# Designing a minibinder against RsfS

The target is ribosomal silencing factor RsfS from Helcobacillus massiliensis: MSIPQESIDMARVAGQAATDRLAENVIALDVSEQLAITDIFVIASADSERQVSAVCNGIEQDMHKAGYKLKRREGESDARWILMDFTDIVVHVQHAEDREFYALDRLWRDAPVIDLQLDDGRPAHH

The starting binder has 65 residues: PPLTEEEARRRIEEILDAIEEDPDAIIYEINDLMRYLKEYNGYNPEGAEAFMERLEEIMEEARRR

Predicted starting complex, target first:
């Protein structure tokens, strides 16, 4: 593993935020061998455009609370794929139907997976 | 508004050319690229798959640089 711990910490905050908002198939991929600027892609999906937007809003909220700055957010017009650029990591939230068509997992199928250490998704806290 | 088949194809080719020249361009272009690929797939699914295969080759070459 050659990426900074802060990038891993950022990815974990983003991934937990997505999981807390009931996103599906949350995964993080080490893209640093192909890209110079960004270390990690965090990818999540949701079953509706409204849910995609809600997941993104939650990620932005939790990242902001952790002190991580959102550089750019794109894809709002139809909310089927929103990209959130935090520089060291990029978060992709996709409508679940579109995730099967779009081949992000395919492009990085050999990339190391970052252990996000997610809570099991149960609402165990109040 | 929906793109025509020719507009979708042209935009995909321009983006793939940019990513081939600089792989980091994928960060800035991937949202548009995948939207255009979805539209192009409605016209020509085999062509959309060919574009995806080209993108895979570009990213695999970037890994070996």
């Amino acid at each position: 593993m050659s990426i900074p711990q802060e990038s891993i910490d950022m990815a974990r905050v983003a991934g937990q935020a997505a999981t807390d908002r009931l996103a599906e198939n949350v995964i993080a991929l080490d893209v640093s061998e192909q890209l110079a600027i960004t270390d990690i892609f965090v990818i999540a999906s949701a079953d509706s455009e409204r849910q995609v937007s809600a997941v993104c809003n939650g990620i932005e909220q939790d990242m902001h609370k952790a002190g991580y700055k959102l550089k750019r957010r794109e894809g709002e017009s139809d909310a089927r794929w929103i990209l959130m650029d935090f520089t060291d990591i990029v978060v992709h939230v996709q409508h679940a139907e579109d995730r099967e068509f779009y081949a992000l997992d395919r492009l990085w199928r050999d990339a190391p997976v970052i252990d996000l250490q997610l809570d099991d998704g149960r609402p165990a806290h109040h | 508004p929906p793109l025509t088949e020719e507009e979708a194809r042209r935009r995909i080719e321009e983006i793939l050319d940019a990513i081939e020249e600089d792989p980091d361009a994928i960060i800035y272009e991937i949202n548009d690229l995948m939207r255009y690929l979805k539209e192009y797939n409605g016209y020509n699914p085999e062509g959309a798959e060919a574009f995806m295969e080209r993108l895979e080759e570009i990213m695999e070459e970037a890994r070996r640089r």

The site spans a target loop (Glu33 to Thr38), strands bearing Phe41, Arg72, Trp81 and Val90, and a largely helical stretch from Phe101 to Arg109. The binder meets it with helices 2 and 3.

All structures and effects on binding here are computed, not measured. Each step makes substitutions in the reference, the best binder so far.

## Helix 2 and the target's strands

Step 1. What do Ile27→Val and Glu53→Ala do?

Result: Predicted affinity is higher, and this becomes the reference. Ile27 lay against target Leu35; Val27 instead meets Ile37 and Phe41, and its backbone hydrogen-bonds to Arg72. The smaller side chain may seat helix 2 better, though the helix 3 substitution also removes a faint contact with target Arg106.

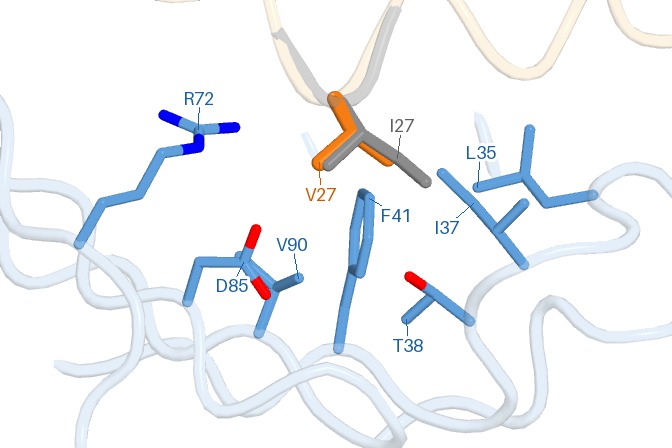
Ile27→Val near target Leu35, Ile37, Phe41 and Arg72, with the old side chain gray, the new one orange and target residues blue. Here and below, any dashes link polar atoms that lie close in one sampled model; a bond that most other predictions lack is treated as absent in the text.

Step 2. What follows from Thr4→Ser, Glu29→His, Asn31→Ile and Ala53→Glu?

Result: Predicted affinity rises, and all four are kept. Asn31 touched target Trp81 and hydrogen-bonded to the Glu74 backbone; Ile31 packs against both and Leu83. Added nonpolar contact is a plausible cause, since positions 4 and 29 make no lasting contact and Glu53 only grazes target Arg106.

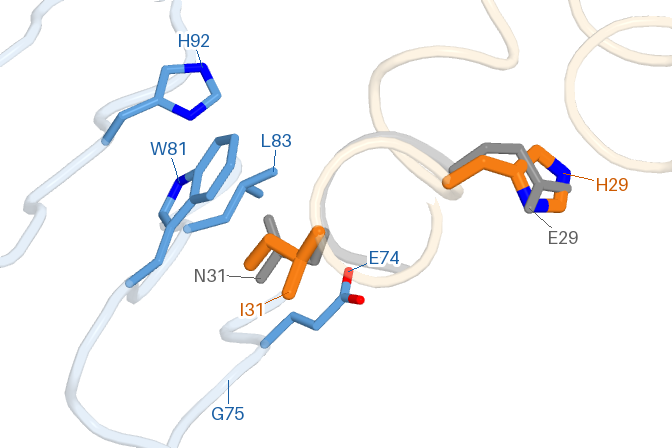
Asn31→Ile and Glu29→His, with target Glu74, Trp81 and Leu83.

## Around target Trp81 and the flanking helices

Step 3. How do Met34→Arg, Arg35→Tyr, Met59→Ser and Arg64→Asn fare?

Result: Predicted affinity is much lower. Arg34 pairs with target Asp98 but sits near the like-charged Arg80. Tyr35 loses a salt bridge to target Asp78, Ser59 scarcely reaches Gln34 and Trp108, and Asn64 loses a backbone bond to Glu33. Any of these could contribute.

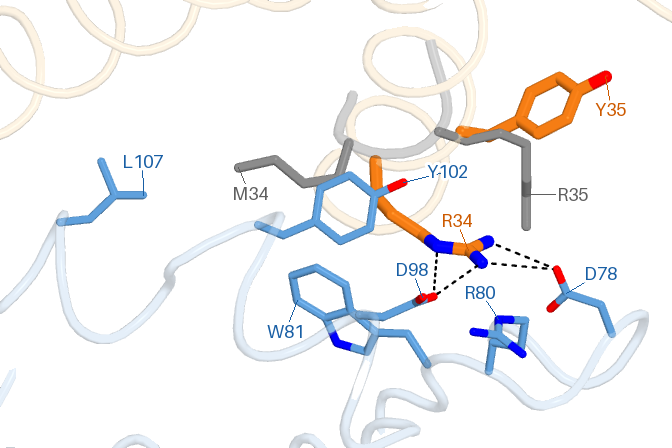
Met34→Arg and Arg35→Tyr, with target Asp78, Arg80, Trp81 and Asp98.

Step 4. What about Met34→Trp with Glu56→Gln?

Result: Predicted affinity is about the same, so the reference stays. Trp34 covers target Trp81 and Tyr102, as methionine did. Neutral Gln56 still touches target Arg106 but gives up the salt bridges to it and Arg109. Either both substitutions are tolerated or their effects cancel.

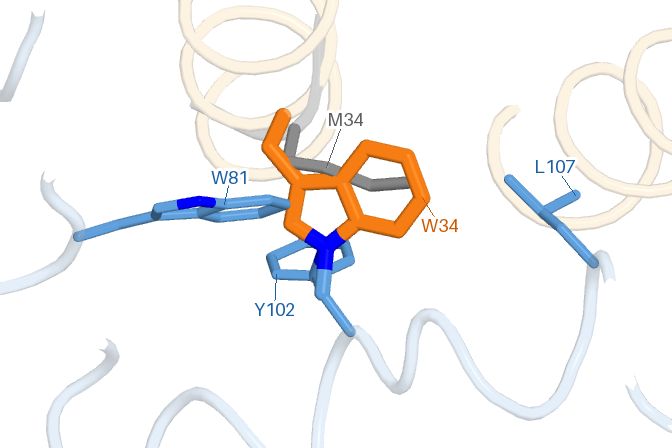
Met34→Trp beside target Trp81 and Tyr102.

Step 5. What happens with Ala18→Arg and Asn41→Ala?

Result: The pair gives higher predicted affinity and is carried forward. Position 18, in helix 1, makes no steady target contact, and Ala41 drops a slight touch on target Phe101. Binder Met52 gains target Leu107, but the contacts offer no clear explanation.

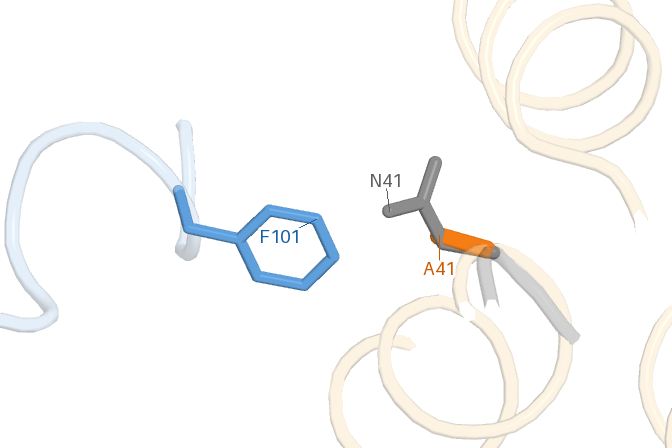
Asn41→Ala near target Phe101.

Step 6. What is the effect of Ile30→Val and Met59→Asp?

Result: Predicted affinity falls sharply. Val30 retains target Trp81. Met59 rested on target Gln34 and Trp108, whereas Asp59 only brushes Gln34, and binder Arg63 loses its salt bridge to Glu33. As with serine, a short polar side chain probably cannot replace methionine's long nonpolar reach.

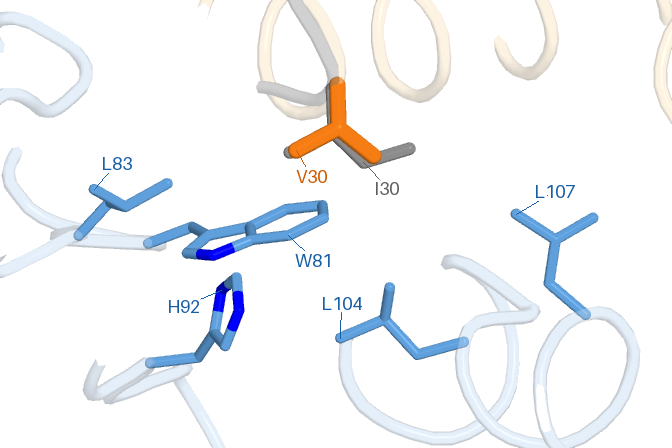
Ile30→Val beside target Trp81 and Leu83.

Step 7. How does the binder respond to Ile30→Trp and Glu56→Ile?

Result: Predicted affinity is far lower. Trp30 extends beyond target Trp81 to Phe41, His92, Leu104, Leu107 and Trp108, while Ile56 trades its salt bridges for packing on Leu107. More contact need not mean a better fit: the large ring may crowd the site.

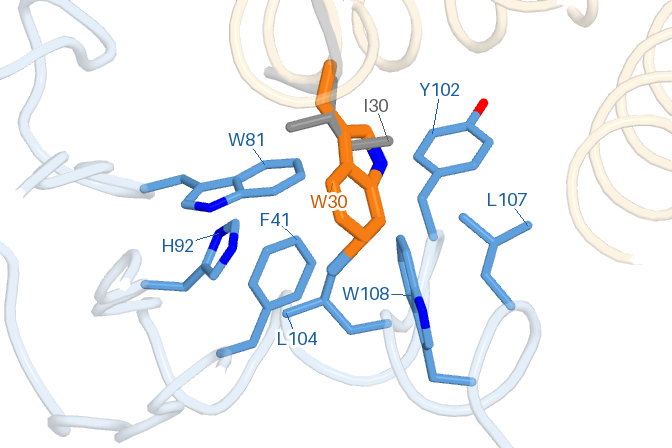
Ile30→Trp among target Phe41, Trp81, His92, Leu104 and Trp108.

Step 8. What do Tyr28→Arg and Glu53→Asp change?

Result: Predicted affinity barely moves, and neither is kept. Arg28 loses tyrosine's hydrogen bond to target Lys71 and lies against the like-charged Arg72. Asp53 gains a salt bridge to target Arg106, which may compensate.

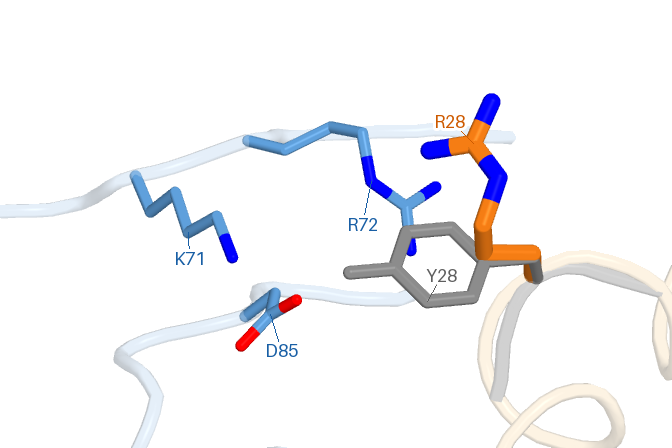
Tyr28→Arg beside target Lys71 and Arg72.

Step 9. What comes of Ile31→Phe with Glu56→Gln?

Result: There is a large drop in predicted affinity. Phe31 keeps target Trp81 but exchanges Glu74 and Leu83 for Gly75; Gln56 replaces its salt bridges with a hydrogen bond to Arg106. Because Gln56 appeared in step 4 without a net loss, suspicion falls on the rigid ring.

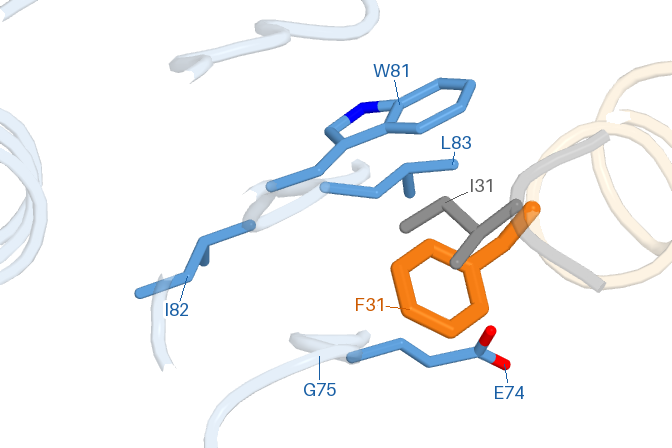
Ile31→Phe near target Glu74, Gly75, Trp81 and Leu83.

## The start of helix 2 and the binder's outer surface

Step 10. What do Pro23→Val, Asp24→Arg and Val27→Tyr do together?

Result: Predicted affinity is much lower, and the binder cannot be placed with confidence. In the reference, Pro23 skims the target loop, Asp24 hydrogen-bonds to its backbone at Ala36 and Ile37, and Val27 sits against Phe41 and Val90. Bulkier residues may disrupt this arrangement, but the new contacts are unknown.

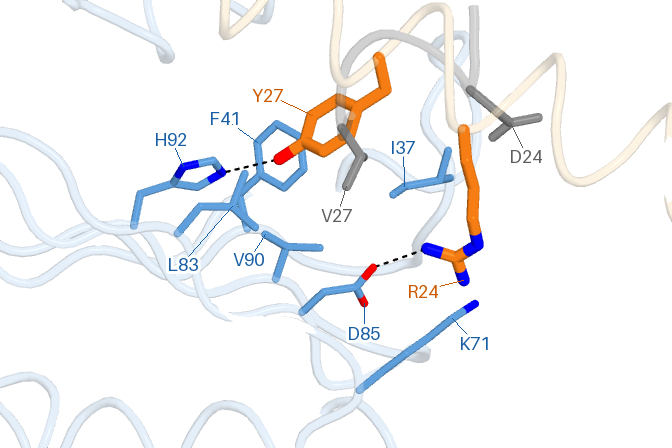
Val27→Tyr and Asp24→Arg, with target Ile37, Phe41 and Val90.

Step 11. How do Pro1→Ser, Glu13→Arg and Gly42→Ala fare?

Result: Predicted affinity is higher, making this the new reference. None of these positions holds a target contact before or after, so the interface does not explain the gain. Alanine favors helices more than glycine does and might steady helix 2.

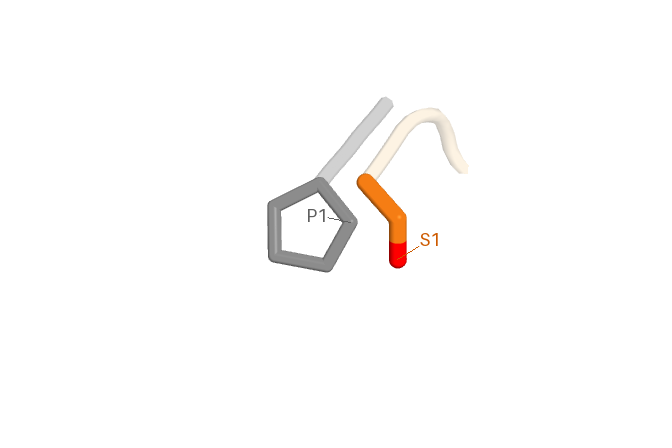
Pro1→Ser, with no target residue close enough to draw.

Step 12. What follows from Val27→Thr, Met34→Lys and Ala62→Leu?

Result: Predicted affinity drops steeply. Thr27 keeps target Val90 and gains Leu83, but loses Phe41 and the backbone bond to Arg72. Lys34 loses target Ala103, while Leu62 touches Gln34 as alanine did. Placing polar groups against nonpolar surfaces may be the cost.

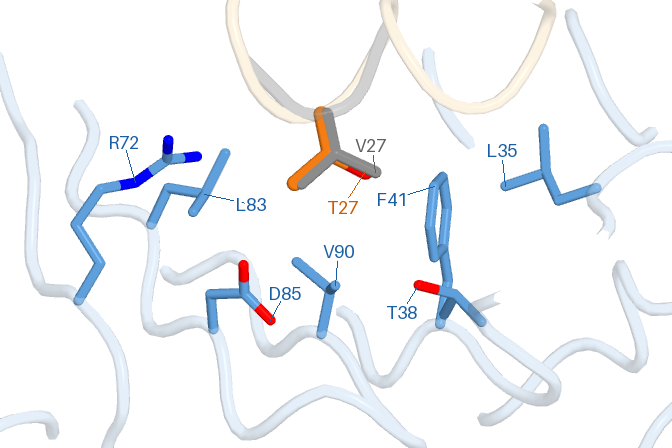
Val27→Thr near target Phe41, Arg72, Leu83 and Val90.

Step 13. What about Val27→Ala with Glu60→His?

Result: Predicted affinity is far lower. Ala27 preserves the backbone bond to target Arg72 but reaches neither Phe41 nor Val90. Position 60, in helix 3, barely meets target Gln34 either way, so lost packing at 27 is the likelier cause.

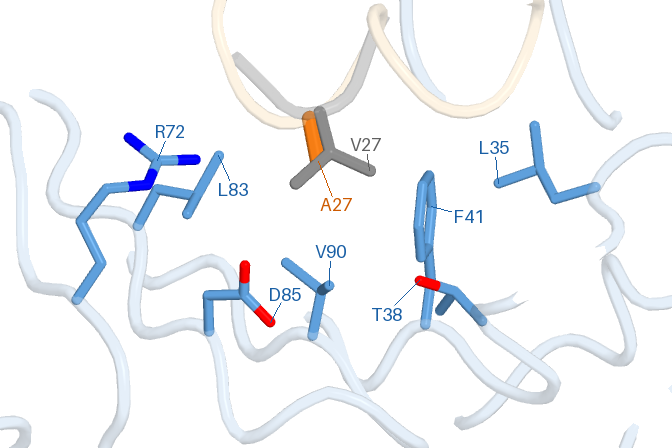
Val27→Ala near target Phe41, Arg72 and Val90.

## The target's arginines and the Ala36 loop

Step 14. What happens with Tyr28→His and Glu56→Gln?

Result: The pair has lower predicted affinity. His28 hydrogen-bonds to target Arg72 but loses tyrosine's packing there and its bond to Lys71. Gln56 again forfeits its salt bridges. Step 4 hints that position 28 matters more, without isolating it.

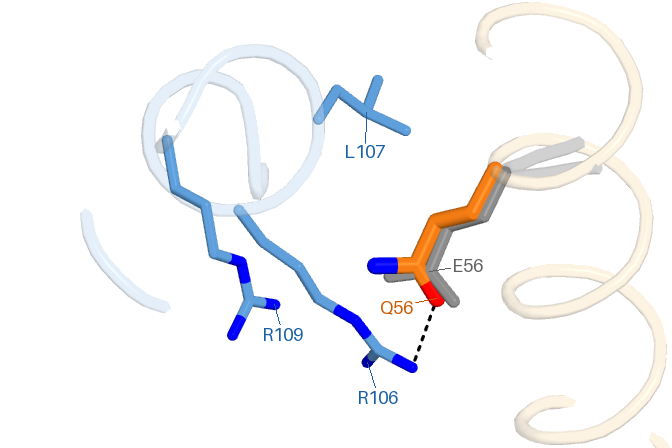
Glu56→Gln beside target Arg106 and Arg109.

Step 15. What is the effect of Ile30→Tyr and Glu49→Gln?

Result: Predicted affinity is lower. Tyr30 adds target His92, Leu104 and Leu107 and hydrogen-bonds to Trp108, but binder Ile26 loses Trp108. Salt bridges vanish between position 49 and target Arg106, and between Glu56 and target Arg109. The ring may displace its neighbors, though lost charge could also matter.

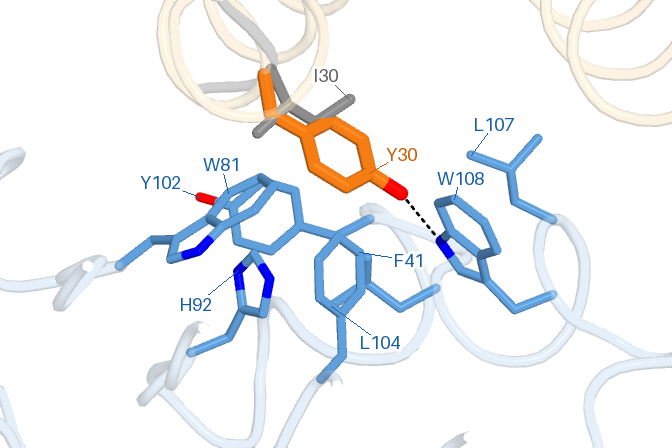
Ile30→Tyr among target Trp81, His92, Leu104, Leu107 and Trp108.

Step 16. How do Asp24→Phe, Tyr28→Trp and Glu56→Asp fare?

Result: Predicted affinity falls a long way. Phe24 touches only target Ile37, and its side chain cannot hydrogen-bond to the loop backbone. Trp28 loses target Lys71, and the shorter Asp56 reaches Arg109 but not Arg106. These polar losses may add up.

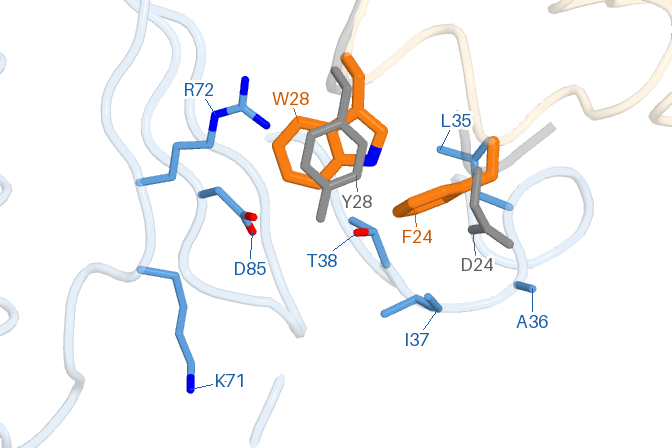
Asp24→Phe and Tyr28→Trp, with target Ala36, Ile37, Lys71 and Arg72.

Step 17. What comes of Val27→Lys and Tyr28→Met?

Result: Predicted affinity goes down. Lys27 gains a salt bridge to target Asp85 and a hydrogen bond to Thr38, but leaves Phe41. Met28 keeps target Arg72 and loses Lys71. The new polar bonds apparently do not repay these losses.

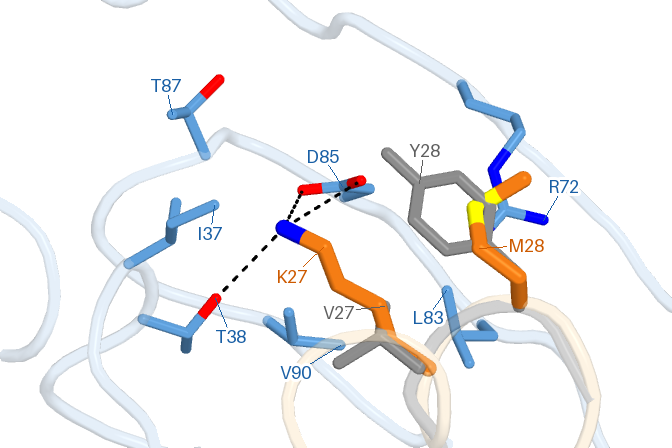
Val27→Lys and Tyr28→Met, with target Thr38, Arg72, Asp85 and Val90.

Step 18. What do Asp24→Pro and Glu49→Ser do?

Result: Predicted affinity is much lower. Pro24 only skims the target loop, without aspartate's hydrogen bonds, and Ser49 loses the salt bridge to target Arg106. Binder Tyr28 and Met52 also shed contacts, suggesting that both helices loosen.

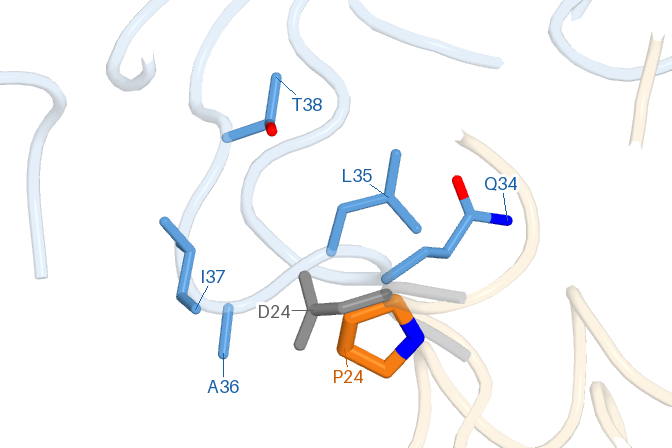
Asp24→Pro beside target Leu35, Ala36 and Ile37.

## What the target wants

The best design comes from step 11, with a confidently modelled interface and far higher predicted affinity than the start: SPLSEEEARRRIREILDRIEEDPDAIVYHIIDLMRYLKEYAAYNPEGAEAFMERLEEIMEEARRR

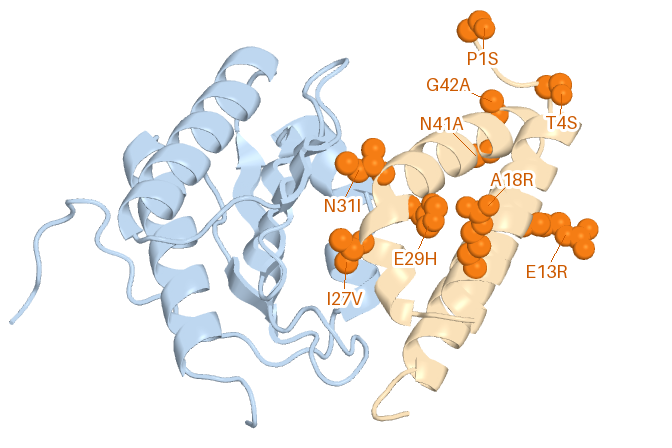
The final complex, target pale blue and binder pale orange, with side chains that differ from the start as orange spheres.

Substitutions always came in groups, so these preferences are inferences. On helix 2, the predictions favor Asp24 to hydrogen-bond with the target loop backbone, a compact, nonpolar Val27 against target Phe41 and Val90, and Tyr28 beside target Lys71 and Arg72. Around target Trp81 they favor branched Ile30 and Ile31, plus methionine, or perhaps tryptophan, at 34.

On helix 3, they favor a long, nonpolar Met59 against target Trp108, and glutamates at 49 and 56 facing the target's arginines, although Gln56 can be tolerated. Binder Ile26, Met52 and Leu55 add packing on target Leu107 or Trp108 but were never varied.

The predictions argue against aromatic rings at 30 and 31, replacing Asp24, shrinking Val27 or making it polar or bulky, and short polar residues at 59. Extra contacts alone do not ensure higher predicted affinity, and positions away from the interface can matter too.